Mutating a nanobody against the YcgL domain-containing protein Asuc_1390

The target was the YcgL domain-containing protein Asuc_1390 from Actinobacillus succinogenes.

Target sequence: MLCAIYKSKKKDGMYLYIEKRDDFSVLPDSLREAFGIPVFVMLFNLVGKKTLINTDNREVMEQIKQNGFYLQMPKKDDWLFTIEKSCDL

Starting nanobody, numbered sequentially rather than by an antibody scheme: QVQLQESGGGLVQPGGSLRLSCAASGTGSIFLYNGWYRQAPGKERELVASINQGGRTKYAESVEGRFTISRDNVKNTLYLQMNSLKPEDTAMYYCRDYVTDSWGQGTQVTVSS

The two are predicted to dock like this:
Amino acid sequence: MLCAIYKSKKKDGMYLYIEKRDDFSVLPDSLREAFGIPVFVMLFNLVGKKTLINTDNREVMEQIKQNGFYLQMPKKDDWLFTIEKSCDL
Amino acid sequence: QVQLQESGGGLVQPGGSLRLSCAASGTGSIFLYNGWYRQAPGKERELVASINQGGRTKYAESVEGRFTISRDNVKNTLYLQMNSLKPEDTAMYYCRDYVTDSWGQGTQVTVSS
């Protein structure tokens, strides 16, 4: 599964993962307003050998499958919601 | 713009239970990254429980094992189930949405004999 990754120009450190590049119709209106203007970062292969540094490829795939998107919060807020991974932080 | 409204507070005896609710209104709202906070008189507002987009939770040590945060995105409602309540749990309880940086107005919980 490929995903398109965007960063928020409005909220530094916030990233959005969607399956179809530039298809923001999957976002709830409140999220779209809060995220602001998306800036394309890259295409990423969720089932490839590379891993995401600050998140879990499996969790991202599950959330995209369930909700149409995955939202990664800034690191300063992420400490409230981070599931501790053994040895990989 | 998202509006948050808490409910379910009240007066309860020690050892009792309450379920707080937080409803979100506004266009296309959904709970993704949320928390419950509380503020007792003369104390700082403190984080009680949080939940991430995947449904994983964290709790303050003082409430772990007694309180449970959850959400229902069909009803668009965030919950805090509070069991085995103690007088120390007496506070104003607030829900928060981290995505929109929104707070509710709060609901009072009072634990007294």
């Amino acid at each position: 599964m490929l995903c398109a990754i965007y960063k928020s120009k409005k909220k530094d450190g916030m990233y959005l993962y969607i399956e179809k590049r530039d298809d923001f119709s999957v976002l709830p209106d409140s999220l779209r307003e809060a995220f602001g203007i998306p800036v394309f970062v890259m295409l990423f292969n969720l089932v490839g050998k590379k891993t995401l540094i600050n998140t879990d490829n499996r969790e991202v795939m599950e959330q995209i499958k369930q909700n149409g998107f995955y939202l990664q919060m800034p690191k300063k807020d992420d400490w409230l919601f981070t599931i501790e991974k053994s040895c990989d932080l | 713009q998202v509006q948050l409204q808490e409910s379910g507070g009240g007066l309860v005896q020690p050892g009792g239970s309450l379920r707080l609710s937080c409803a979100a209104s506004g266009t296309g709202s959904i709970f993704l990254y949320n928390g419950w906070y509380r503020q007792a008189p003369g104390k700082e507002r403190e984080l009680v429980a949080s939940i991430n987009q995947g449904g994983r939770t964290k709790y303050a040590e003082s409430v772990e094992g007694r309180f449970t945060i959850s959400r229902d995105n069909v009803k668009n409602t965030l919950y805090l189930q509070m069991n085995s309540l103690k007088p120390e749990d007496t506070a104003m309880y607030y829900c928060r949405d981290y995505v929109t940086d929104s707070w509710g107005q709060g609901t009072q919980v009072t634990v007294s004999s």

All structures and binding outcomes described here were computed, and none was measured in an experiment.

The first mutant carried S29A, at a CDR1 serine that only grazed Ser30 in a target helix. When this mutation was introduced, predicted binding was essentially unchanged, and the starting design remained the running best. Alanine made the same marginal contact, suggesting that the serine hydroxyl contributed little.

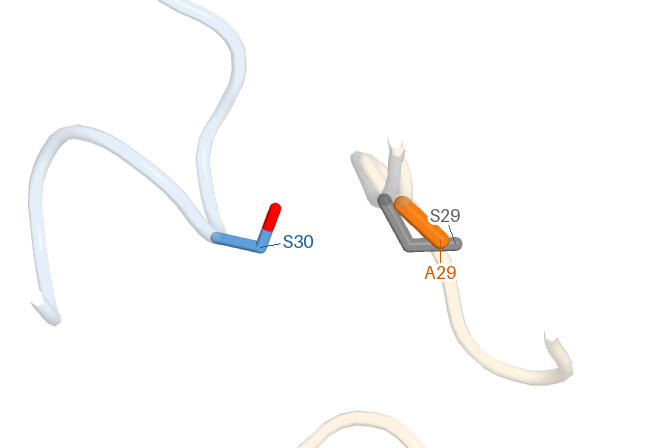
S29A beside target Ser30, with the old side chain in gray, the new one in orange and the target in blue, as in all the close-ups. Only one of the repeated predictions is pictured each time, with dashes for its possible hydrogen bonds; some don't hold up in repeat predictions, and the text doesn't count them.

In CDR2, N52S shortened an asparagine that packed against Phe81 in a target loop. The predicted consequence for complex formation was a gain, and this mutant became the running best. Serine also packed against Phe81, so the contacts did not explain the improvement. A compact hydroxyl side chain may simply have fitted beside the aromatic ring more easily than an amide.

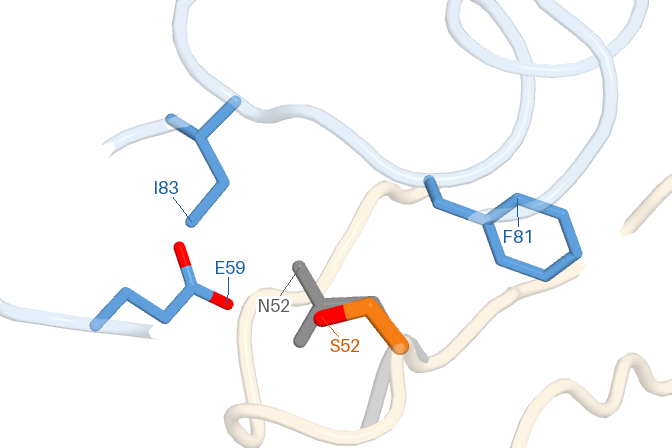
N52S with target Glu59, Phe81 and Ile83.

The mutation F31L replaced a CDR1 phenylalanine that had no consistent contact with the target. This variant showed no appreciable change in computed affinity and was not kept. Leucine also stayed clear of the target, which probably explained why the ring was dispensable.

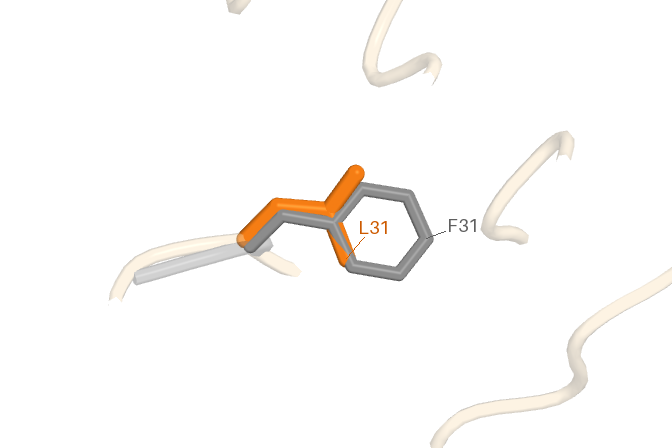
F31L, with no target residue near enough to be drawn.

Ile51 of CDR2 lay at the fringe of the interface, just brushing target Phe81. The mutation I51H was predicted to be neutral for binding, and isoleucine was retained. Histidine met Phe81 just as lightly, so the shift from an aliphatic to a polar ring side chain apparently mattered little there.

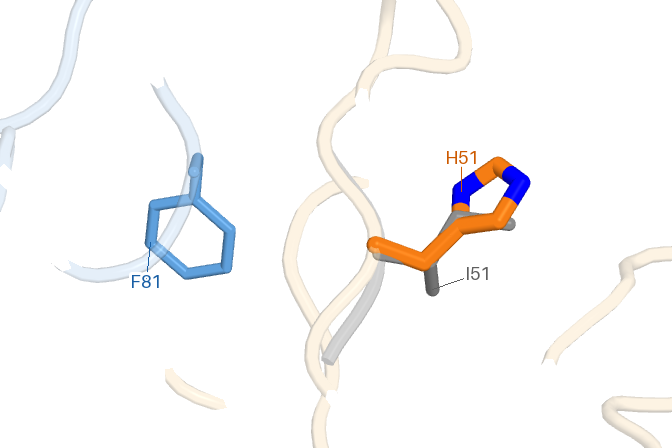
I51H beside target Phe81.

G28V added a branched side chain to a CDR1 glycine whose backbone formed hydrogen bonds with target Ser30. Modelled binding stayed about the same, and the running best was unchanged. Valine lost those bonds and only skimmed target Asp29. In CDR2, Ser50 lost its hydrogen bond to the target's Leu80 backbone, and both Ser50 and Ser52 stopped packing against Phe81. The contacts did not reveal why these losses cost so little.

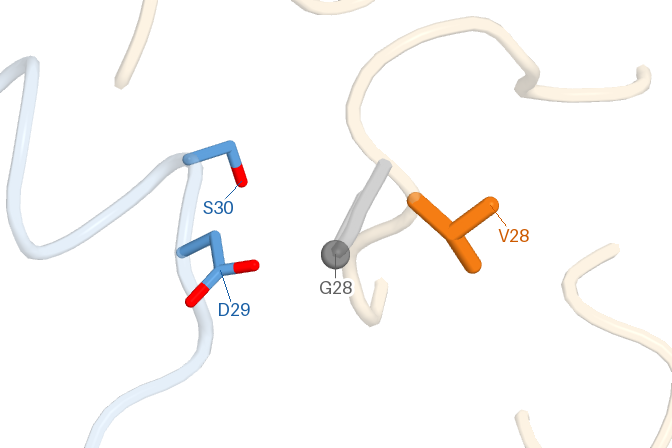
G28V with target Asp29 and Ser30.

S29A was then tested in the design carrying N52S, where the nanobody's Ser29 still lay at the edge of target Ser30. Again it made no real difference to predicted complex formation and was set aside. Alanine preserved the faint contact, consistent with a peripheral position.

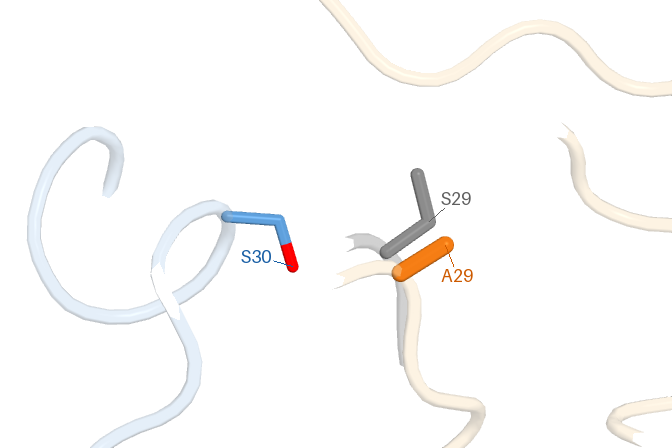
S29A next to target Ser30.

The mutation Y33M altered a CDR1 tyrosine that hydrogen-bonded to the backbone of Leu71, in a target strand, and packed against Leu71, Met73 and Phe81. The variant suffered a large loss in predicted affinity and was discarded. No reliable binding arrangement emerged for it. Methionine is hydrophobic but has neither a ring nor a hydroxyl, and presumably could not both fill this site and engage the strand.

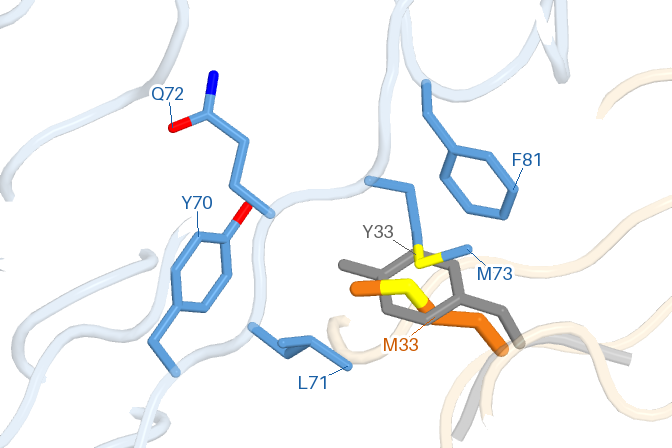
Y33M with target Tyr70, Leu71, Gln72, Met73 and Phe81.

T57M lengthened a CDR2 threonine that made no lasting contact with the target. It was neutral for computed binding and was not carried forward. Despite its greater reach, methionine found no stable partner either.

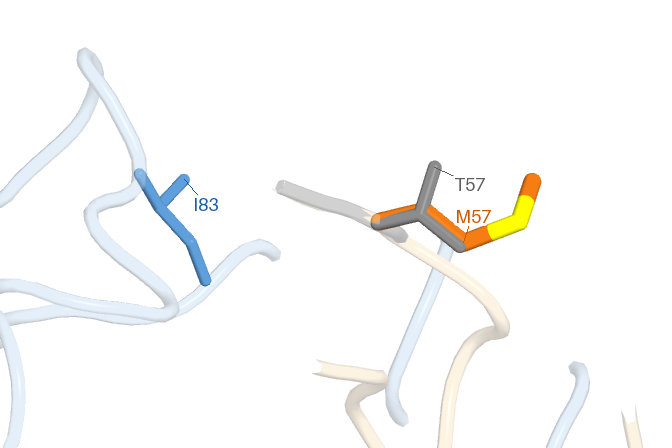
T57M near target Ile83.

Leu32 of CDR1 rested against the target's Leu31 and Phe69. When L32F was introduced into the running best, predicted binding was greatly weakened, and leucine was kept. The mutant could not be placed on the target with confidence. Although both side chains are hydrophobic, the broad, rigid ring was probably a poor match for a space that suited leucine.

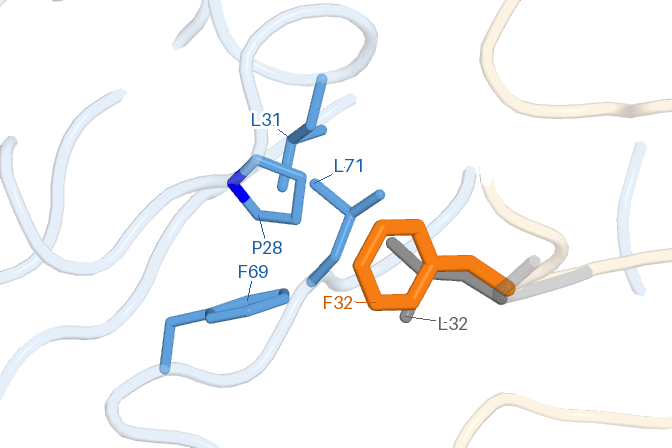
L32F with target Pro28, Leu31, Phe69 and Leu71.

S52T added a methyl group to the CDR2 serine that packed against target Phe81. Predicted complex formation was much as before, so serine stayed. Threonine maintained the packing, in keeping with the idea that either short hydroxyl side chain suited this position.

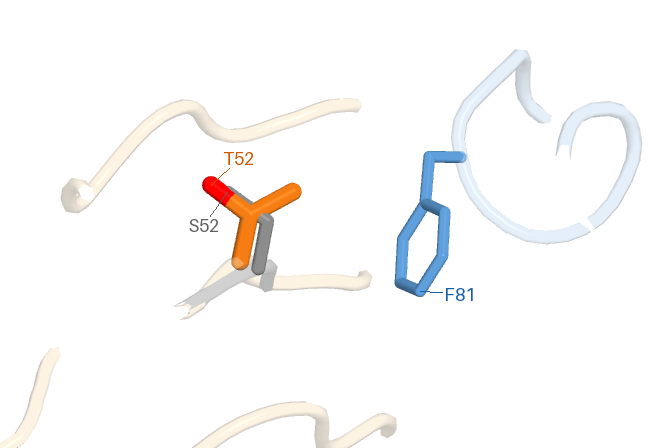
S52T beside target Phe81.

With Y33I, the nanobody tyrosine that bonded to the target's Leu71 backbone and lay against Leu71, Met73 and Phe81 became a branched aliphatic residue. Computed affinity fell sharply, and the variant was rejected. As with methionine, no dependable model of the complex was obtained. Hydrophobicity alone thus seemed insufficient, although these mutants could not separate the value of the ring from that of its hydroxyl.

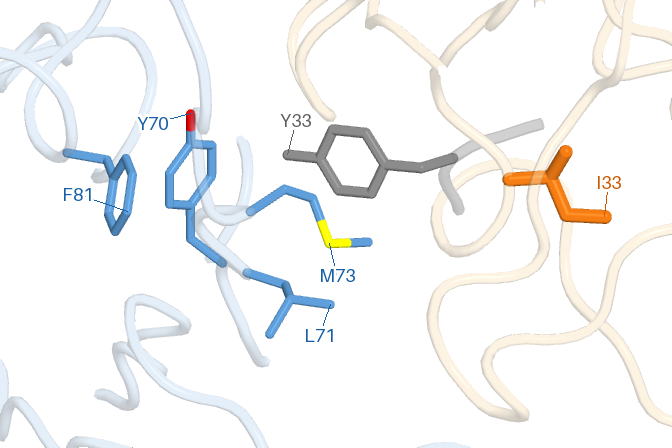
Y33I with target Tyr70, Leu71, Met73 and Phe81.

G28E placed an acidic side chain on the CDR1 glycine that was hydrogen-bonded through its backbone to target Ser30. It was favorable for predicted binding and joined N52S in the running best. Glutamate preserved those bonds, added a backbone-to-backbone bond with target Asp29 and packed against that residue. Nearby, the nanobody's Thr27 gained packing with Ser30, and its Ile30 with Phe69. Closer seating of the loop against the helix apparently outweighed any repulsion between Glu28 and Asp29.

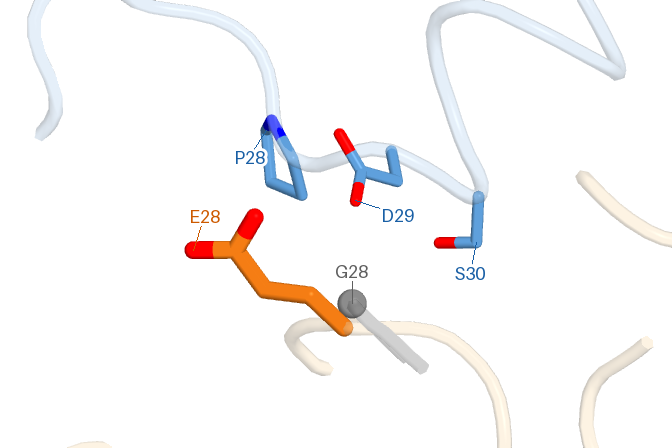
G28E with target Pro28, Asp29 and Ser30.

Ser50 of CDR2 hydrogen-bonded to the backbone of target Leu80 and packed against Phe81. Introducing S50R improved modelled binding, and this mutant became the running best. Arginine bonded instead to the backbone of target Asp77 and packed against both Trp79 and Phe81. The nanobody's Arg56 gained a salt bridge with target Asp56 and packing with Leu80 and Phe81, while its Lys58 lost contact with Leu80. Arginine probably suited this region because it could lie along aromatic rings and still reach a backbone oxygen.

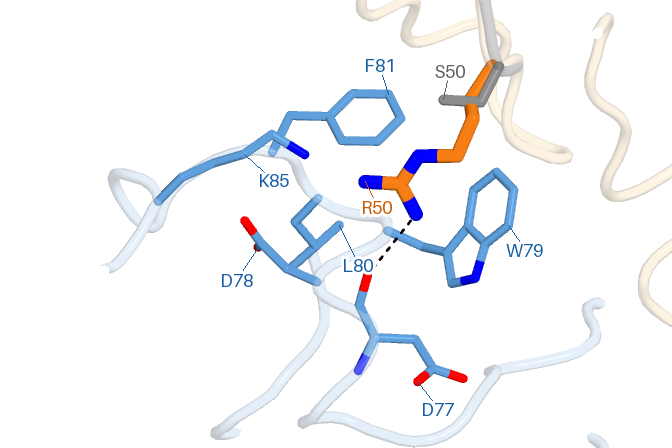
S50R with target Asp77, Asp78, Trp79, Leu80, Phe81 and Lys85.

In CDR3, V99I enlarged a valine that packed against target Leu71 and hydrogen-bonded through its backbone to Lys11. The consequence for predicted complex formation was negligible, and valine was retained. Isoleucine kept both interactions and also reached target Leu31, showing that an additional hydrophobic contact need not bring a computed benefit.

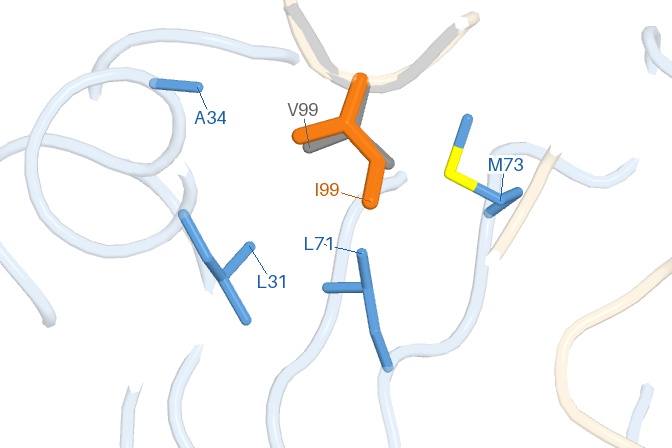
V99I with target Leu31, Ala34, Leu71 and Met73.

K58Y exchanged a CDR2 lysine that packed against target Phe81 for an aromatic residue. This variant showed a large loss in expected affinity and was dropped. Tyrosine still packed against Phe81, but the nanobody's Arg56 lost its contact with Leu80. That small difference hardly explained so large an effect; the positive charge or flexibility of lysine may have mattered.

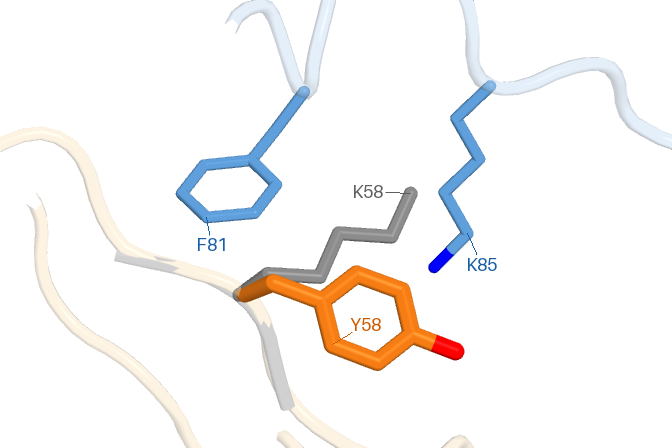
K58Y with target Phe81 and Lys85.

In the running best, the nanobody's Glu28 packed against target Asp29, made backbone hydrogen bonds with Asp29 and Ser30, and now also bonded to the Asp29 backbone through its side chain. E28Y was unfavorable for predicted binding and was not adopted. Tyrosine kept the bonds to Ser30 and packed against target Pro28, but lost the interactions with Asp29. These appeared to be worth more than the new packing and the removal of a like-charge pairing.

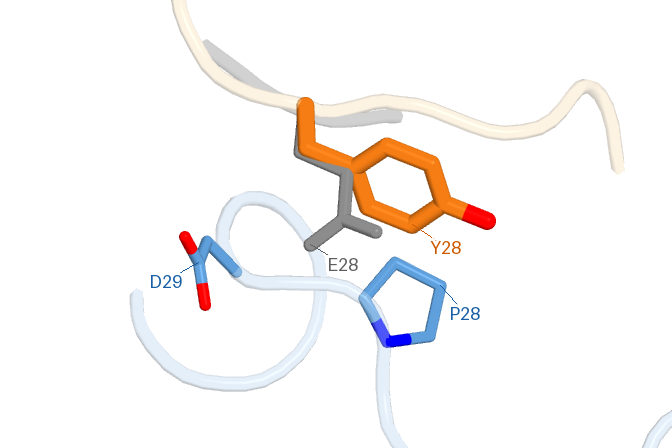
E28Y with target Pro28 and Asp29.

R50H shortened the CDR2 arginine that spanned target Trp79 and Phe81 and bonded to the Asp77 backbone. With this mutation, computed binding was much weaker, so arginine stayed. Histidine packed only against Leu80. The nanobody's Arg56 lost its salt bridge with Asp56 and its packing with Leu80, and Glu28 lost its side-chain bond to Asp29. Histidine, like serine, probably lacked the reach to hold the target as arginine did.

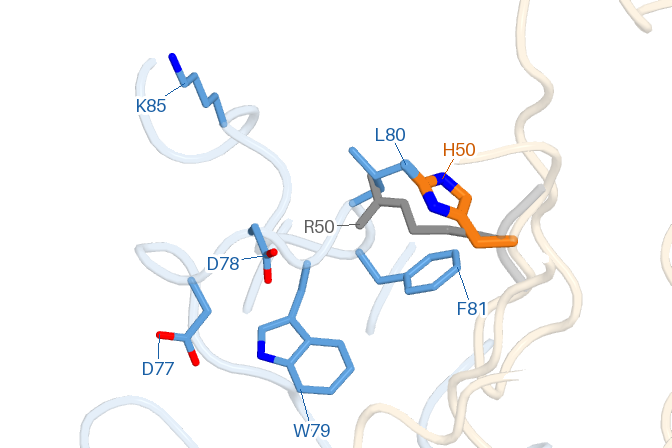
R50H with target Asp77, Asp78, Trp79, Leu80, Phe81 and Lys85.

Thr27 of CDR1 packed against the target's Asp29 and Ser30. T27S made little difference to predicted complex formation and was not kept. Serine contacted only Ser30, while the neighboring Glu28 gained packing with target Pro28, which may have offset the missing methyl group.

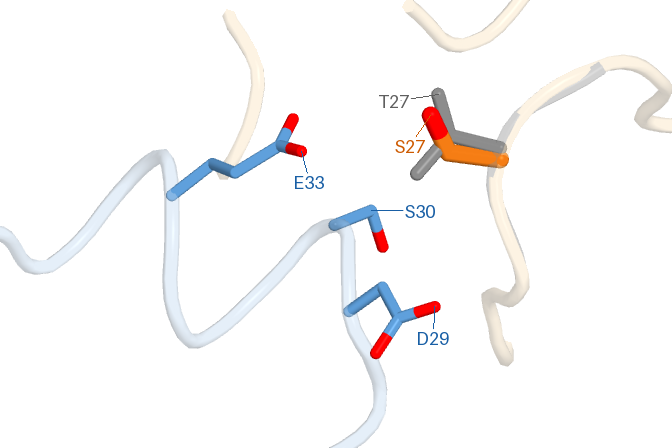
T27S with target Asp29, Ser30 and Glu33.

L32V shortened the CDR1 leucine that packed against target Phe69. The variant lost predicted affinity, and the running best was unchanged. Valine still touched Phe69, but contacts shifted elsewhere. The nanobody's Glu28 lost its side-chain bond to Asp29, Arg50 its packing with Phe81, and Gln53 its hydrogen bond to Gln63. New packing of Glu28, Ser52 and Arg56 against target Pro28, Trp79 and Ile83, respectively, evidently did not compensate. Since phenylalanine had also fared poorly, leucine's size and shape probably helped to seat the whole nanobody.

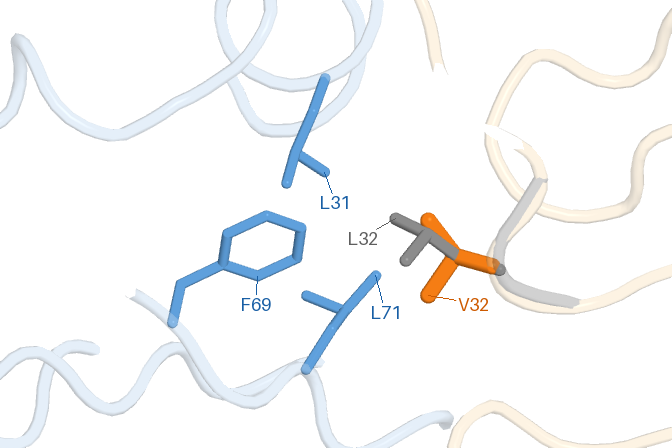
L32V with target Leu31, Phe69 and Leu71.

The best design overall combined G28E, S50R and N52S. It was predicted to bind far better than the starting nanobody, and its interface was modelled with confidence.

Final sequence: QVQLQESGGGLVQPGGSLRLSCAASGTESIFLYNGWYRQAPGKERELVARISQGGRTKYAESVEGRFTISRDNVKNTLYLQMNSLKPEDTAMYYCRDYVTDSWGQGTQVTVSS

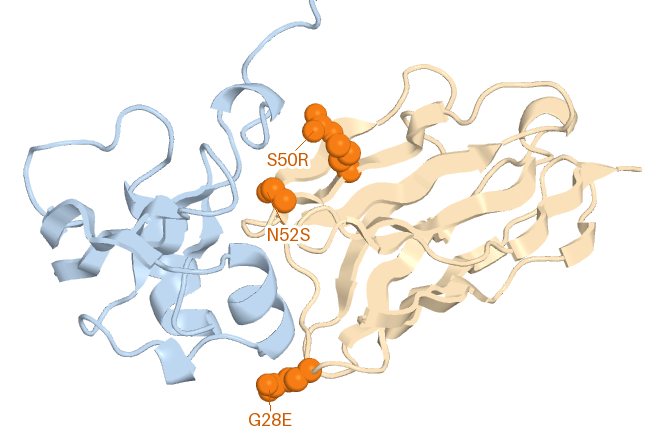
The whole final complex, with the target in pale blue, the nanobody in pale orange and the side chains that differ from the start as orange spheres.

Taken together, the predictions favored a binder that combined hydrophobic packing with hydrogen bonds to the target's backbone. In CDR1, they favored tyrosine at position 33, bonded to target Leu71 and packed against Leu71, Met73 and Trp79 in the final model, and leucine at position 32 against Phe69. At position 28 they favored glutamate, which engaged the helix at Asp29 and Ser30 despite the nearby negative charge.

In CDR2, the predictions favored long, basic side chains around target Trp79 and Phe81: arginine at position 50, reaching the Asp77 backbone, and lysine at position 58. Serine or threonine suited position 52. Several residues that were never mutated also carried the modelled interface, so their side-chain preferences remained untested. The nanobody's Ile30 packed against Pro28 and Phe69, Gln53 bonded to Gln63 and the backbone of Phe69 and Leu71, and Arg56 formed salt bridges with Asp56 and Glu59. In CDR3, Tyr98 lay against Trp79 and Asp101 paired with Lys11.

The substitutions tried at nanobody positions 27, 29, 31, 51, 57 and 99 offered no predicted gain. The predictions argued against methionine or isoleucine at 33, phenylalanine or valine at 32, histidine at 50, and tyrosine at 28 or 58.